The target is the Mut7-C RNAse domain-containing protein from Nitrosopumilus sp.

Target sequence: MHLMTQTQLAGSGGYVTADITDEQKKKADLGVGKLFLMPLGKIDESKISNYFCKQCNSEFSEAPKLKIENPNEELGQGMTLLVIGQYQCTKCNSVIGEYREFSKKE

Starting minibinder: QETEEEKEIKEIIKDIQKKIKQARKKLRKSGNKPEAMAMFRLLRNDIIFVIQEIVDAVVNGNSKHALAELAFILFLLAQ

A model of the two together, with the target as the first chain:
């Protein structure tokens, strides 16, 4: 077990409050803006205690819904977009934040 | 404790986000033409990938290499 710190992570449509490690926090602090609601990668829903939805202007004591798509889209230079994950408000379906996962040919 | 390289990386990431916002604004002015929308999607995904690579490198202690790679890629993308 390592230290986890409850941290508010901002996104384009709101924020989540999640227990994250210092390493995850460093990644989140480097990745800013609407392209990266969460730290650069997936946050396990069990680590999210609450979220705020800007559209609803309300906070919810639960994790937002995670909707996952697998586009498998080639981007060039050996890169493929494998996953788009969207954390959505449970009431209005607006996107709170999102992440992407890629693969790269060596 | 935040290093000088980490401060510089944060500033570069903010500049990239500004450039994406400007590109999106330009796309809206053009009427969201399909080919321009396709180019914007490719640009955004490439930039997100590069930012993720840079963040991973910084966490792994390779900040000088990450800065050099990021600066070069930004120069190429600005062309």
């Amino acid at each position: 077990m390592h230290l986890m710190t409850q941290t508010q992570l901002a996104g384009s449509g709101g924020y989540v409050t999640a227990d994250i490690t210092d390493e995850q926090k460093k990644k989140a602090d480097l990745g800013v803006g609407k392209l990266f609601l969460m730290p650069l990668g997936k946050i396990d829903e069990s680590k999210i205690s609450n979220y705020f939805c800007k559209q609803c202007n309300s906070e919810f004591s639960e994790a937002p819904k995670l909707k996952i798509e697998n586009p498998n889209e080639e981007l060039g230079q050996g890169m493929t977009l494998l996953v788009i994950g969207q954390y959505q408000c449970t009431k209005c379906n607006s996107v709170i934040g999102e992440y992407r996962e890629f693969s790269k040919k060596e | 404790q935040e290093t000088e390289e980490e401060k510089e990386i944060k500033e570069i990431i903010k500049d990239i986000q500004k450039k994406i916002k400007q590109a999106r604004k330009k796309l809206r002015k053009s009427g969201n033409k399909p080919e321009a929308m396709a180019m914007f999607r490719l640009l955004r995904n490439d930039i997100i990938f590069v930012i993720q690579e840079i963040v991973d490198a910084v966490v792994n202690g390779n900040s000088k290499h990450a800065l050099a790679e990021l600066a070069f890629i930004l120069f190429l993308l600005a062309q």

All structures and binding outcomes here were predicted by computation, and none was measured.

## Mutant 1

The binder received lysine in place of Leu42 and leucine in place of Val55, both on helix 2. Leu42 had rested on the target's Leu75, and Val55 on its Lys27, Leu30 and Leu40.

The pair was predicted to improve binding and became the working design. Lys42 only grazed target Glu73, while Leu55 met target Lys27, Leu30 and Pro39. Binder Glu53 also gained a salt bridge to target Lys104. The larger leucine may have filled its site better, though neither edit was tested alone.

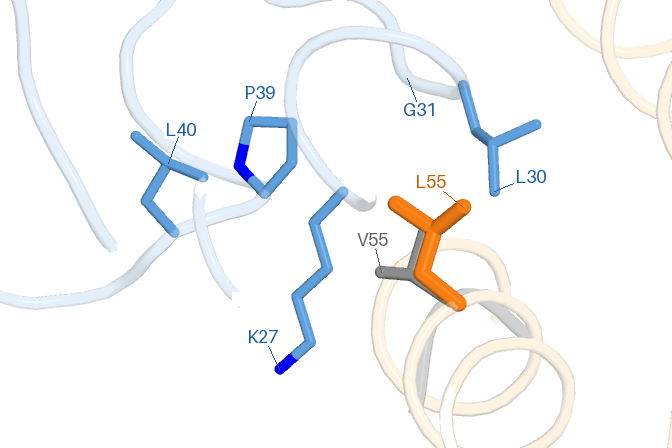
Leucine in place of Val55 near Lys27, Leu30 and Pro39, with the old side chain gray, the new one orange and target residues blue. Throughout, dashed lines are the polar contacts of just the one model drawn; some don't hold up in repeat predictions, and the text doesn't count them.

## Mutant 2

Glutamate went in place of Phe49, which lay against target Met79, Phe102 and Lys104, and alanine in place of Ile51, which had no stable target contact.

Computed binding fell sharply, and the complex could not be modelled reliably. Putting a charge on a largely hydrophobic patch was the likeliest cause.

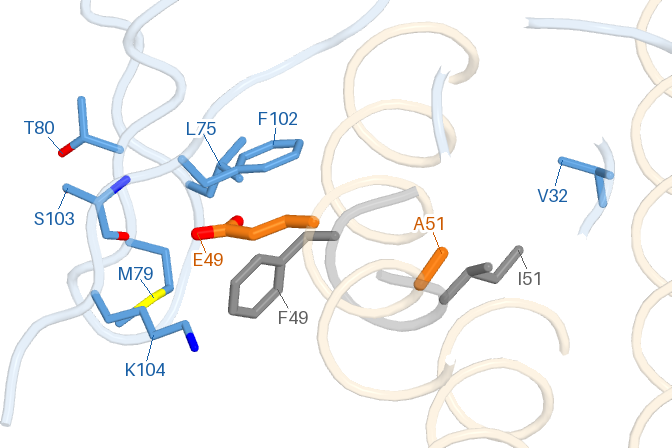
Glutamate in place of Phe49 and alanine in place of Ile51, overlaid on the earlier pose near target Met79, Phe102 and Lys104.

## Mutant 3

This mutant had methionine in place of Gln17, on helix 1, and threonine in place of Gln52. Gln17 had touched target Leu35. Gln52 had hydrogen-bonded to the backbone of target Arg100 and leaned on Phe102.

The modelled interface deteriorated. Met17 found no lasting partner, and Thr52 merely brushed target Phe102, probably being too short to reach the backbone.

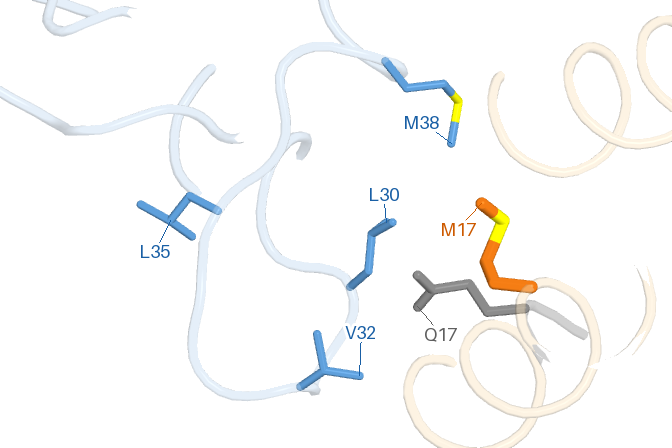
Methionine in place of Gln17, near target Val32 and Leu35.

## Mutant 4

The edits were phenylalanine in place of Lys42, proline in place of Glu53 and alanine in place of Val59. The old residues had, respectively, grazed target Glu73, paired with Lys104, and touched Glu23, Lys26 and Lys27.

They were predicted to destabilize the complex severely, leaving its arrangement uncertain. Proline may have distorted helix 2, and alanine offered less packing surface.

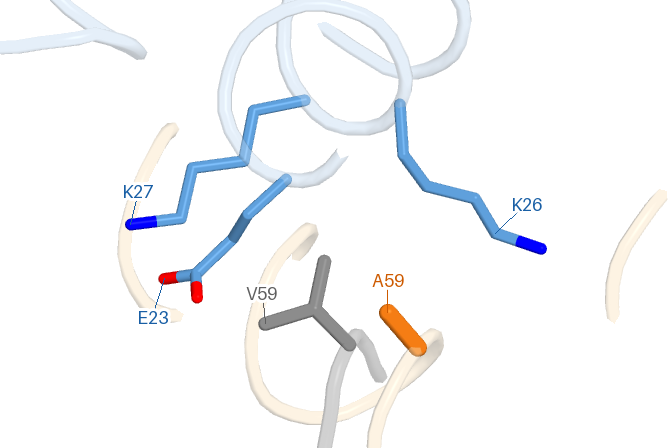
Alanine in place of Val59, overlaid on the earlier pose beside target Glu23, Lys26 and Lys27.

## Mutant 5

Leucine was put in place of Asn45, which hydrogen-bonded to target Arg100, and lysine in place of Phe72, a helix 3 residue with no regular target contact.

Computed binding went up, and both edits were kept. Leu45 nestled among target Leu75, Leu81, Arg100 and Phe102, suggesting that this site preferred hydrophobic packing to a hydrogen bond. Lys72 stayed unengaged. Binder Arg41 gained a salt bridge to target Glu73, while binder Glu53 lost its own.

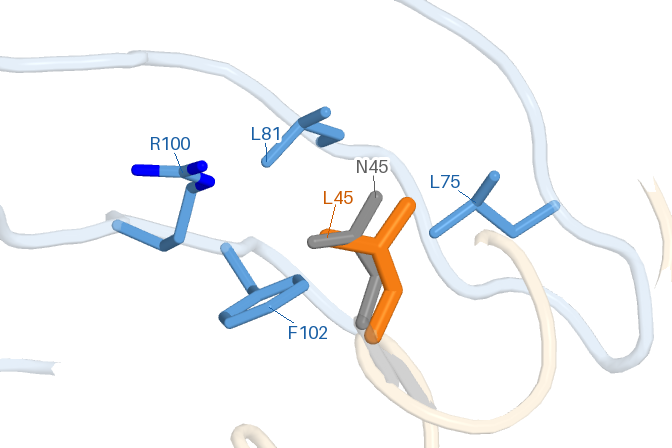
Leucine in place of Asn45, among target Leu75, Leu81, Arg100 and Phe102.

## Mutant 6

The binder took valine in place of Glu6, the salt-bridge partner of target Lys26, and aspartate in place of Leu55, which sat against target Lys27 and Leu30.

The edits were predicted to impair binding greatly, and no dependable pose emerged. Removing an ion pair and pressing a carboxylate against a leucine could each have contributed.

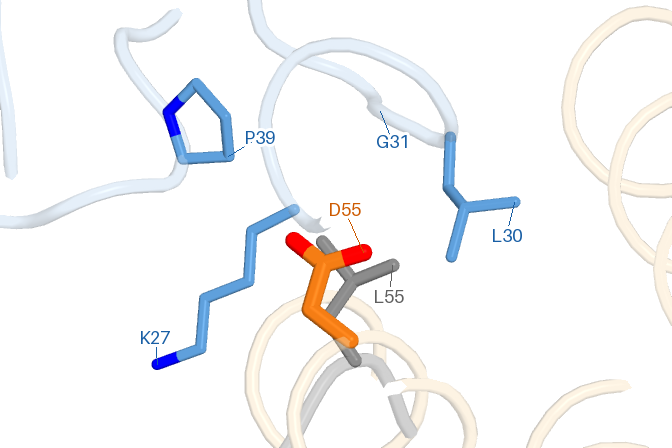
Aspartate in place of Leu55, overlaid on the earlier pose near target Lys27 and Leu30.

## Mutant 7

Isoleucine stood in place of Lys10, which touched target Leu30, and tryptophan in place of Phe49, which covered target Met79, Phe102 and Lys104.

Computed binding dropped steeply, with no trustworthy model of the complex. Tryptophan's double ring may have been too bulky, although the isoleucine could not be excluded.

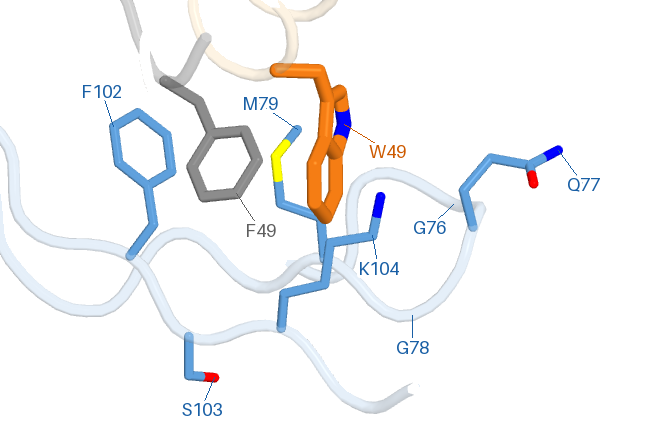
Tryptophan in place of Phe49, overlaid on the earlier pose near target Met79, Phe102 and Lys104.

## Mutant 8

This mutant carried valine in place of Ile13, asparagine in place of Ile48 and glutamine in place of Asp56. Ile13 had contacted target Val32, Ile48 target Leu37 and Phe102, and Asp56 had formed a salt bridge with target Lys27.

The modelled interface deteriorated badly, and the binder's placement became uncertain. Losing hydrophobic surface together with a charge pair plausibly explained this.

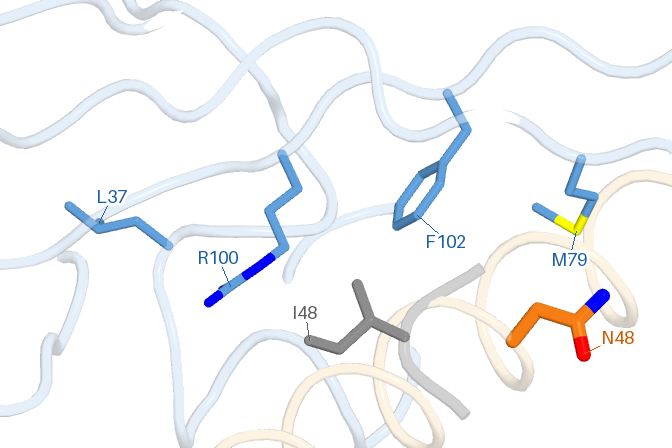
Asparagine in place of Ile48, near target Leu37 and Phe102.

## Mutant 9

The edits put glutamine in place of Arg41, tyrosine in place of Phe49 and serine in place of Asp56. Arg41 and Asp56 had paired with target Glu73 and Lys27, while Phe49 lay on Met79, Phe102 and Lys104.

Together they were predicted to destabilize the complex strongly, and no credible pose remained. The lost salt bridges were likelier causes than the modest change of ring.

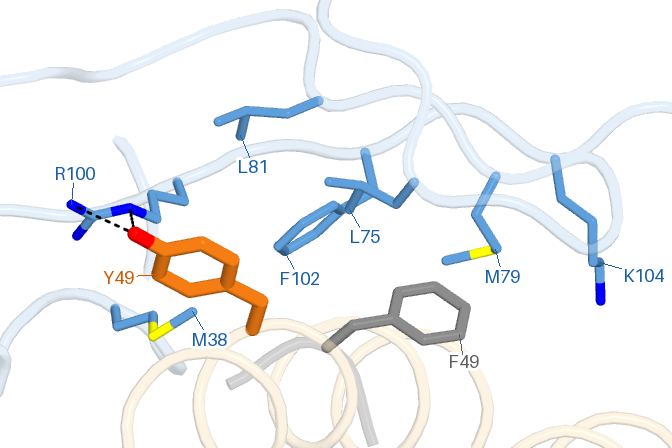
Tyrosine in place of Phe49, near target Met79, Phe102 and Lys104.

## Mutant 10

The only edit was leucine in place of Glu2, in the binder's N-terminal loop, which had no persistent target contact.

It was predicted to stabilize the complex and joined the working design. Leu2 reached target Leu30, apparently extending the hydrophobic cover around that residue.

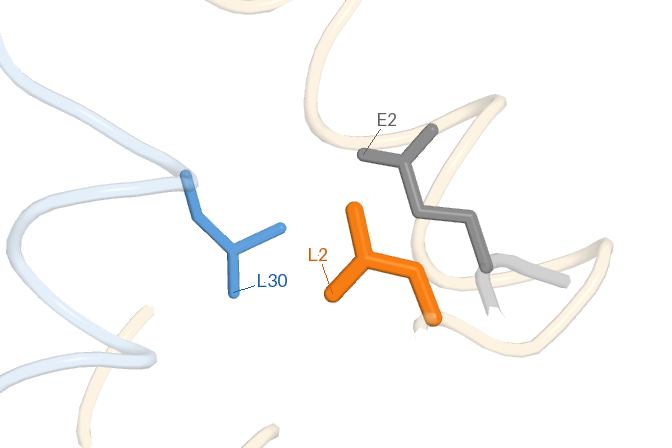
Leucine in place of Glu2, beside target Leu30.

## Mutant 11

Valine went in place of Ile13, which lightly touched target Leu30 and Gly31, and arginine in place of Asp56, the partner of target Lys27.

Computed binding went far down, without a reliable pose. Arginine probably turned attraction into repulsion, though the valine, shared with mutant 8, may also have mattered.

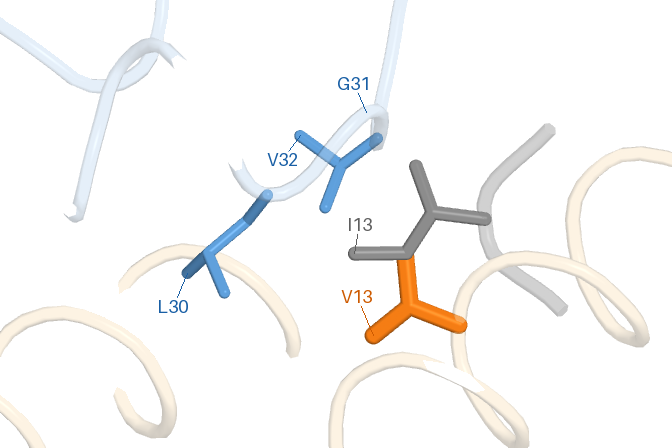
Valine in place of Ile13, near target Leu30, Gly31 and Val32.

## Mutant 12

Glutamate was tried in place of Gln17, which by then hydrogen-bonded to the backbone of target Gly31 and Val32.

Computed binding was essentially unchanged, and the edit was not kept. Glu17 lay against target Leu35 and Phe36, perhaps exchanging one modest interaction for another.

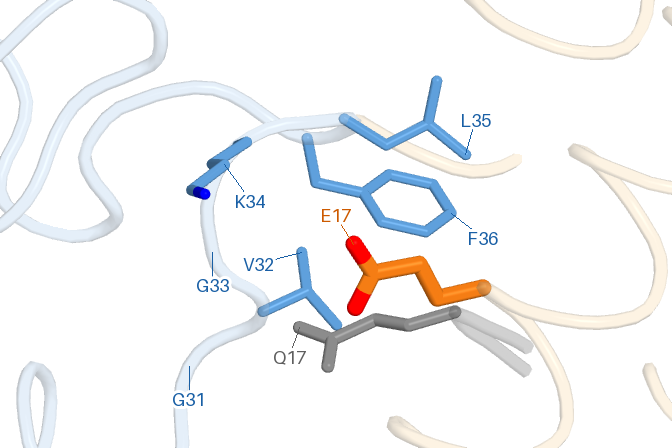
Glutamate in place of Gln17, beside the target stretch from Gly31 to Phe36.

## Mutant 13

Glutamate in place of Gln17 returned, with alanine in place of Ile54 and isoleucine in place of Val59. Gln17 had bonded to the target's loop backbone, Ile54 had no steady partner, and Val59 touched target Glu23, Lys26 and Lys27.

The modelled interface improved, and all three were carried forward. Glu17 hydrogen-bonded to the backbone of target Gly33, Ala54 remained unengaged, and Ile59 kept valine's partners. Since glutamate alone had been neutral, the gain probably involved the other edits, perhaps through fuller packing by Ile59.

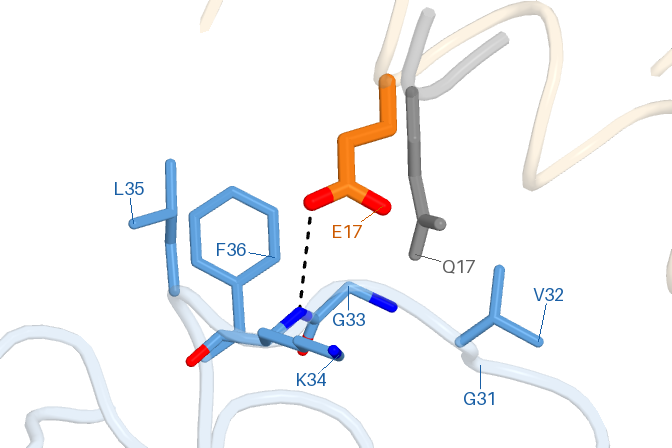
Glutamate in place of Gln17, near target Val32, Gly33 and Leu35.

## Mutant 14

The binder received tyrosine in place of Lys10, which touched target Leu30, and glutamine in place of Glu17, which bonded to the backbone of target Gly33.

Computed binding stayed about level, so the working design stood. Tyr10 spanned target Leu30 and Val32, and Gln17 touched Leu35, but binder Val58 lost contact with target Leu30. These shifts may have cancelled out.

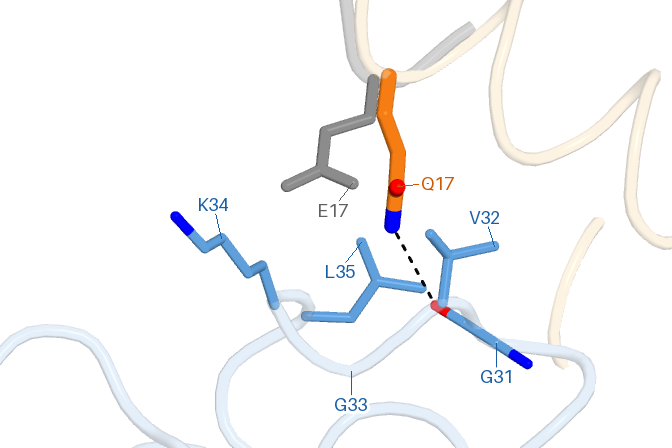
Glutamine in place of Glu17, near target Gly33 and Leu35.

## Mutant 15

The edits were glutamine in place of Lys10, isoleucine in place of Leu45 and methionine in place of Phe49. Lys10 had touched target Leu30, while Leu45 and Phe49 together covered target Leu75, Met79, Leu81, Arg100, Phe102 and Lys104.

This set was predicted to impair binding heavily. Gln10 added a hydrogen bond to the backbone of target Asp29, but Ile45 retained only target Leu75, and Met49 only Met79. Both lost target Phe102, suggesting that shape mattered as well as hydrophobicity.

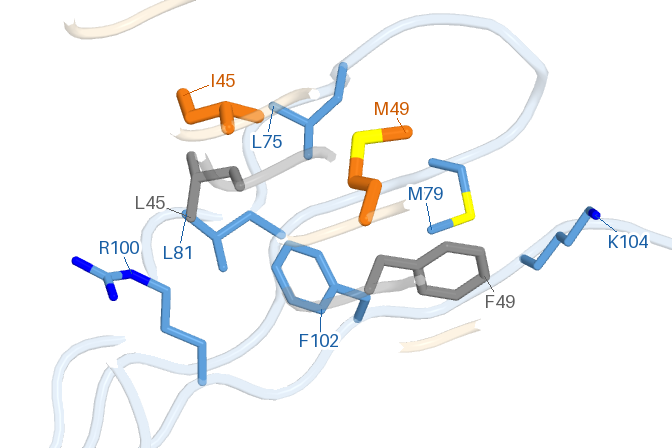
Isoleucine in place of Leu45 and methionine in place of Phe49, near target Leu75, Met79 and Phe102.

## Mutant 16

This mutant had leucine in place of Glu6, valine in place of Ile48 and tyrosine in place of Ile59. The old residues had, respectively, paired with target Lys26, rested on Met38 and Phe102, and touched Glu23, Lys26 and Lys27.

Computed binding plunged, and no convincing pose was found. The missing salt bridge, thinner packing at binder position 48 or crowding by tyrosine could each have been responsible.

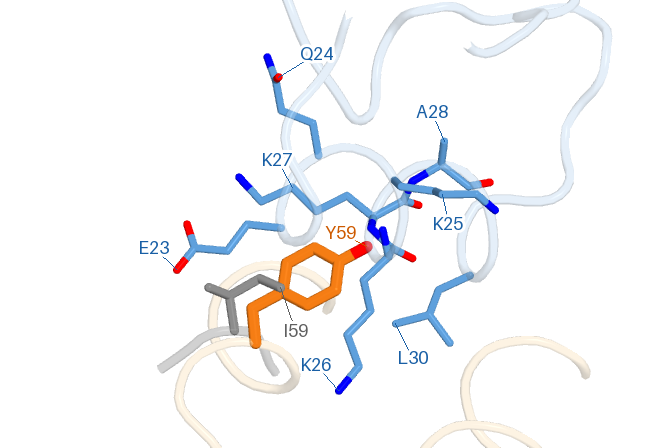
Tyrosine in place of Ile59, overlaid on the earlier pose near target Glu23, Lys26 and Lys27.

## Mutant 17

Isoleucine went in place of Asp46, tyrosine in place of Phe49 and tyrosine in place of Val50. Asp46 had skimmed target Met79, Phe49 lay on Met79, Phe102 and Lys104, and Val50 had no consistent contact.

The edits were predicted to stabilize the complex and were kept. Ile46 packed against target Leu75 and Met79, Tyr49 preserved phenylalanine's contacts, and Tyr50 also reached Met79. Enclosing that methionine more fully probably helped. Tyr49 was evidently tolerated here, which pointed to the lost salt bridges in mutant 9.

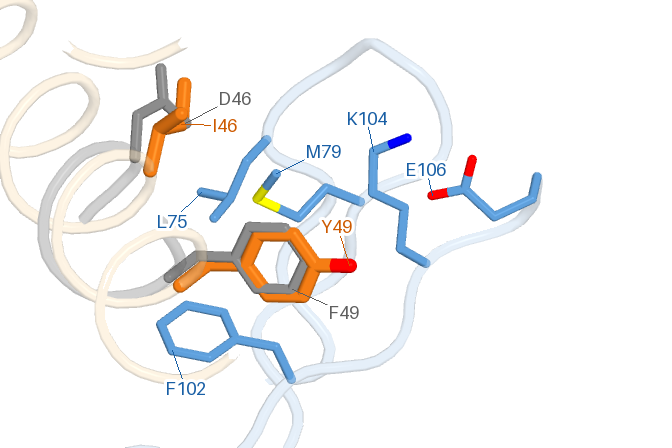
Tyrosine in place of Phe49 and isoleucine in place of Asp46, near target Leu75, Met79 and Phe102.

## The resulting design

Mutant 17 was the best design overall, with a confidently modelled interface and far better predicted binding than the start. It combined the edits of mutants 1, 5, 10, 13 and 17.

Final sequence: QLTEEEKEIKEIIKDIEKKIKQARKKLRKSGNKPEAMAMFRKLRLIIIYYIQEALDAVINGNSKHALAELAKILFLLAQ

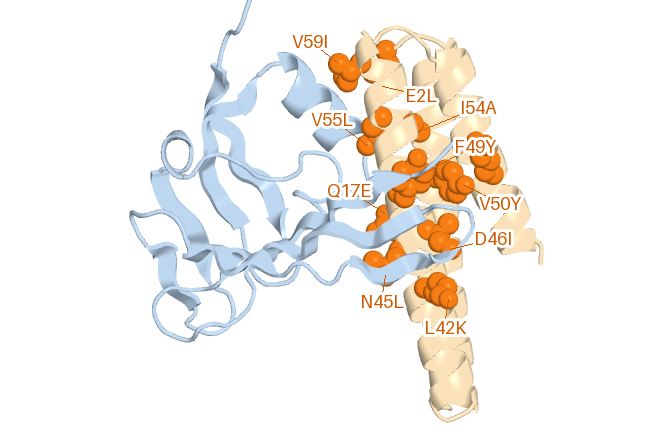
The final complex, with the target pale blue, the binder pale orange and side chains that differ from the start as orange spheres.

## What the predictions favored

The predictions favored hydrophobic coverage of two target regions. Across target Leu75, Met79, Leu81 and Phe102, the binder fared best with leucine at 45, isoleucine at 46 and 48, a single aromatic ring at 49 and tyrosine at 50. Binder Gln52 added a hydrogen bond to the target's Arg100 backbone. Around target Leu30 and the helix carrying it, the preferred binder residues were aliphatic: Leu2, Leu55, Val58 and Ile59, with Ile13 on nearby target Val32.

Complementary charges flanked these regions, with binder Glu6, Arg41 and Asp56 pairing with target Lys26, Glu73 and Lys27. Binder positions 10 and 17 appeared more permissive.

The predictions argued against removing those salt bridges, placing acids at binder positions 49 or 55, shortening residues 13, 48 or 52, using tryptophan or methionine at 49, and putting proline within helix 2. These warnings came from combined edits, so each is less certain on its own.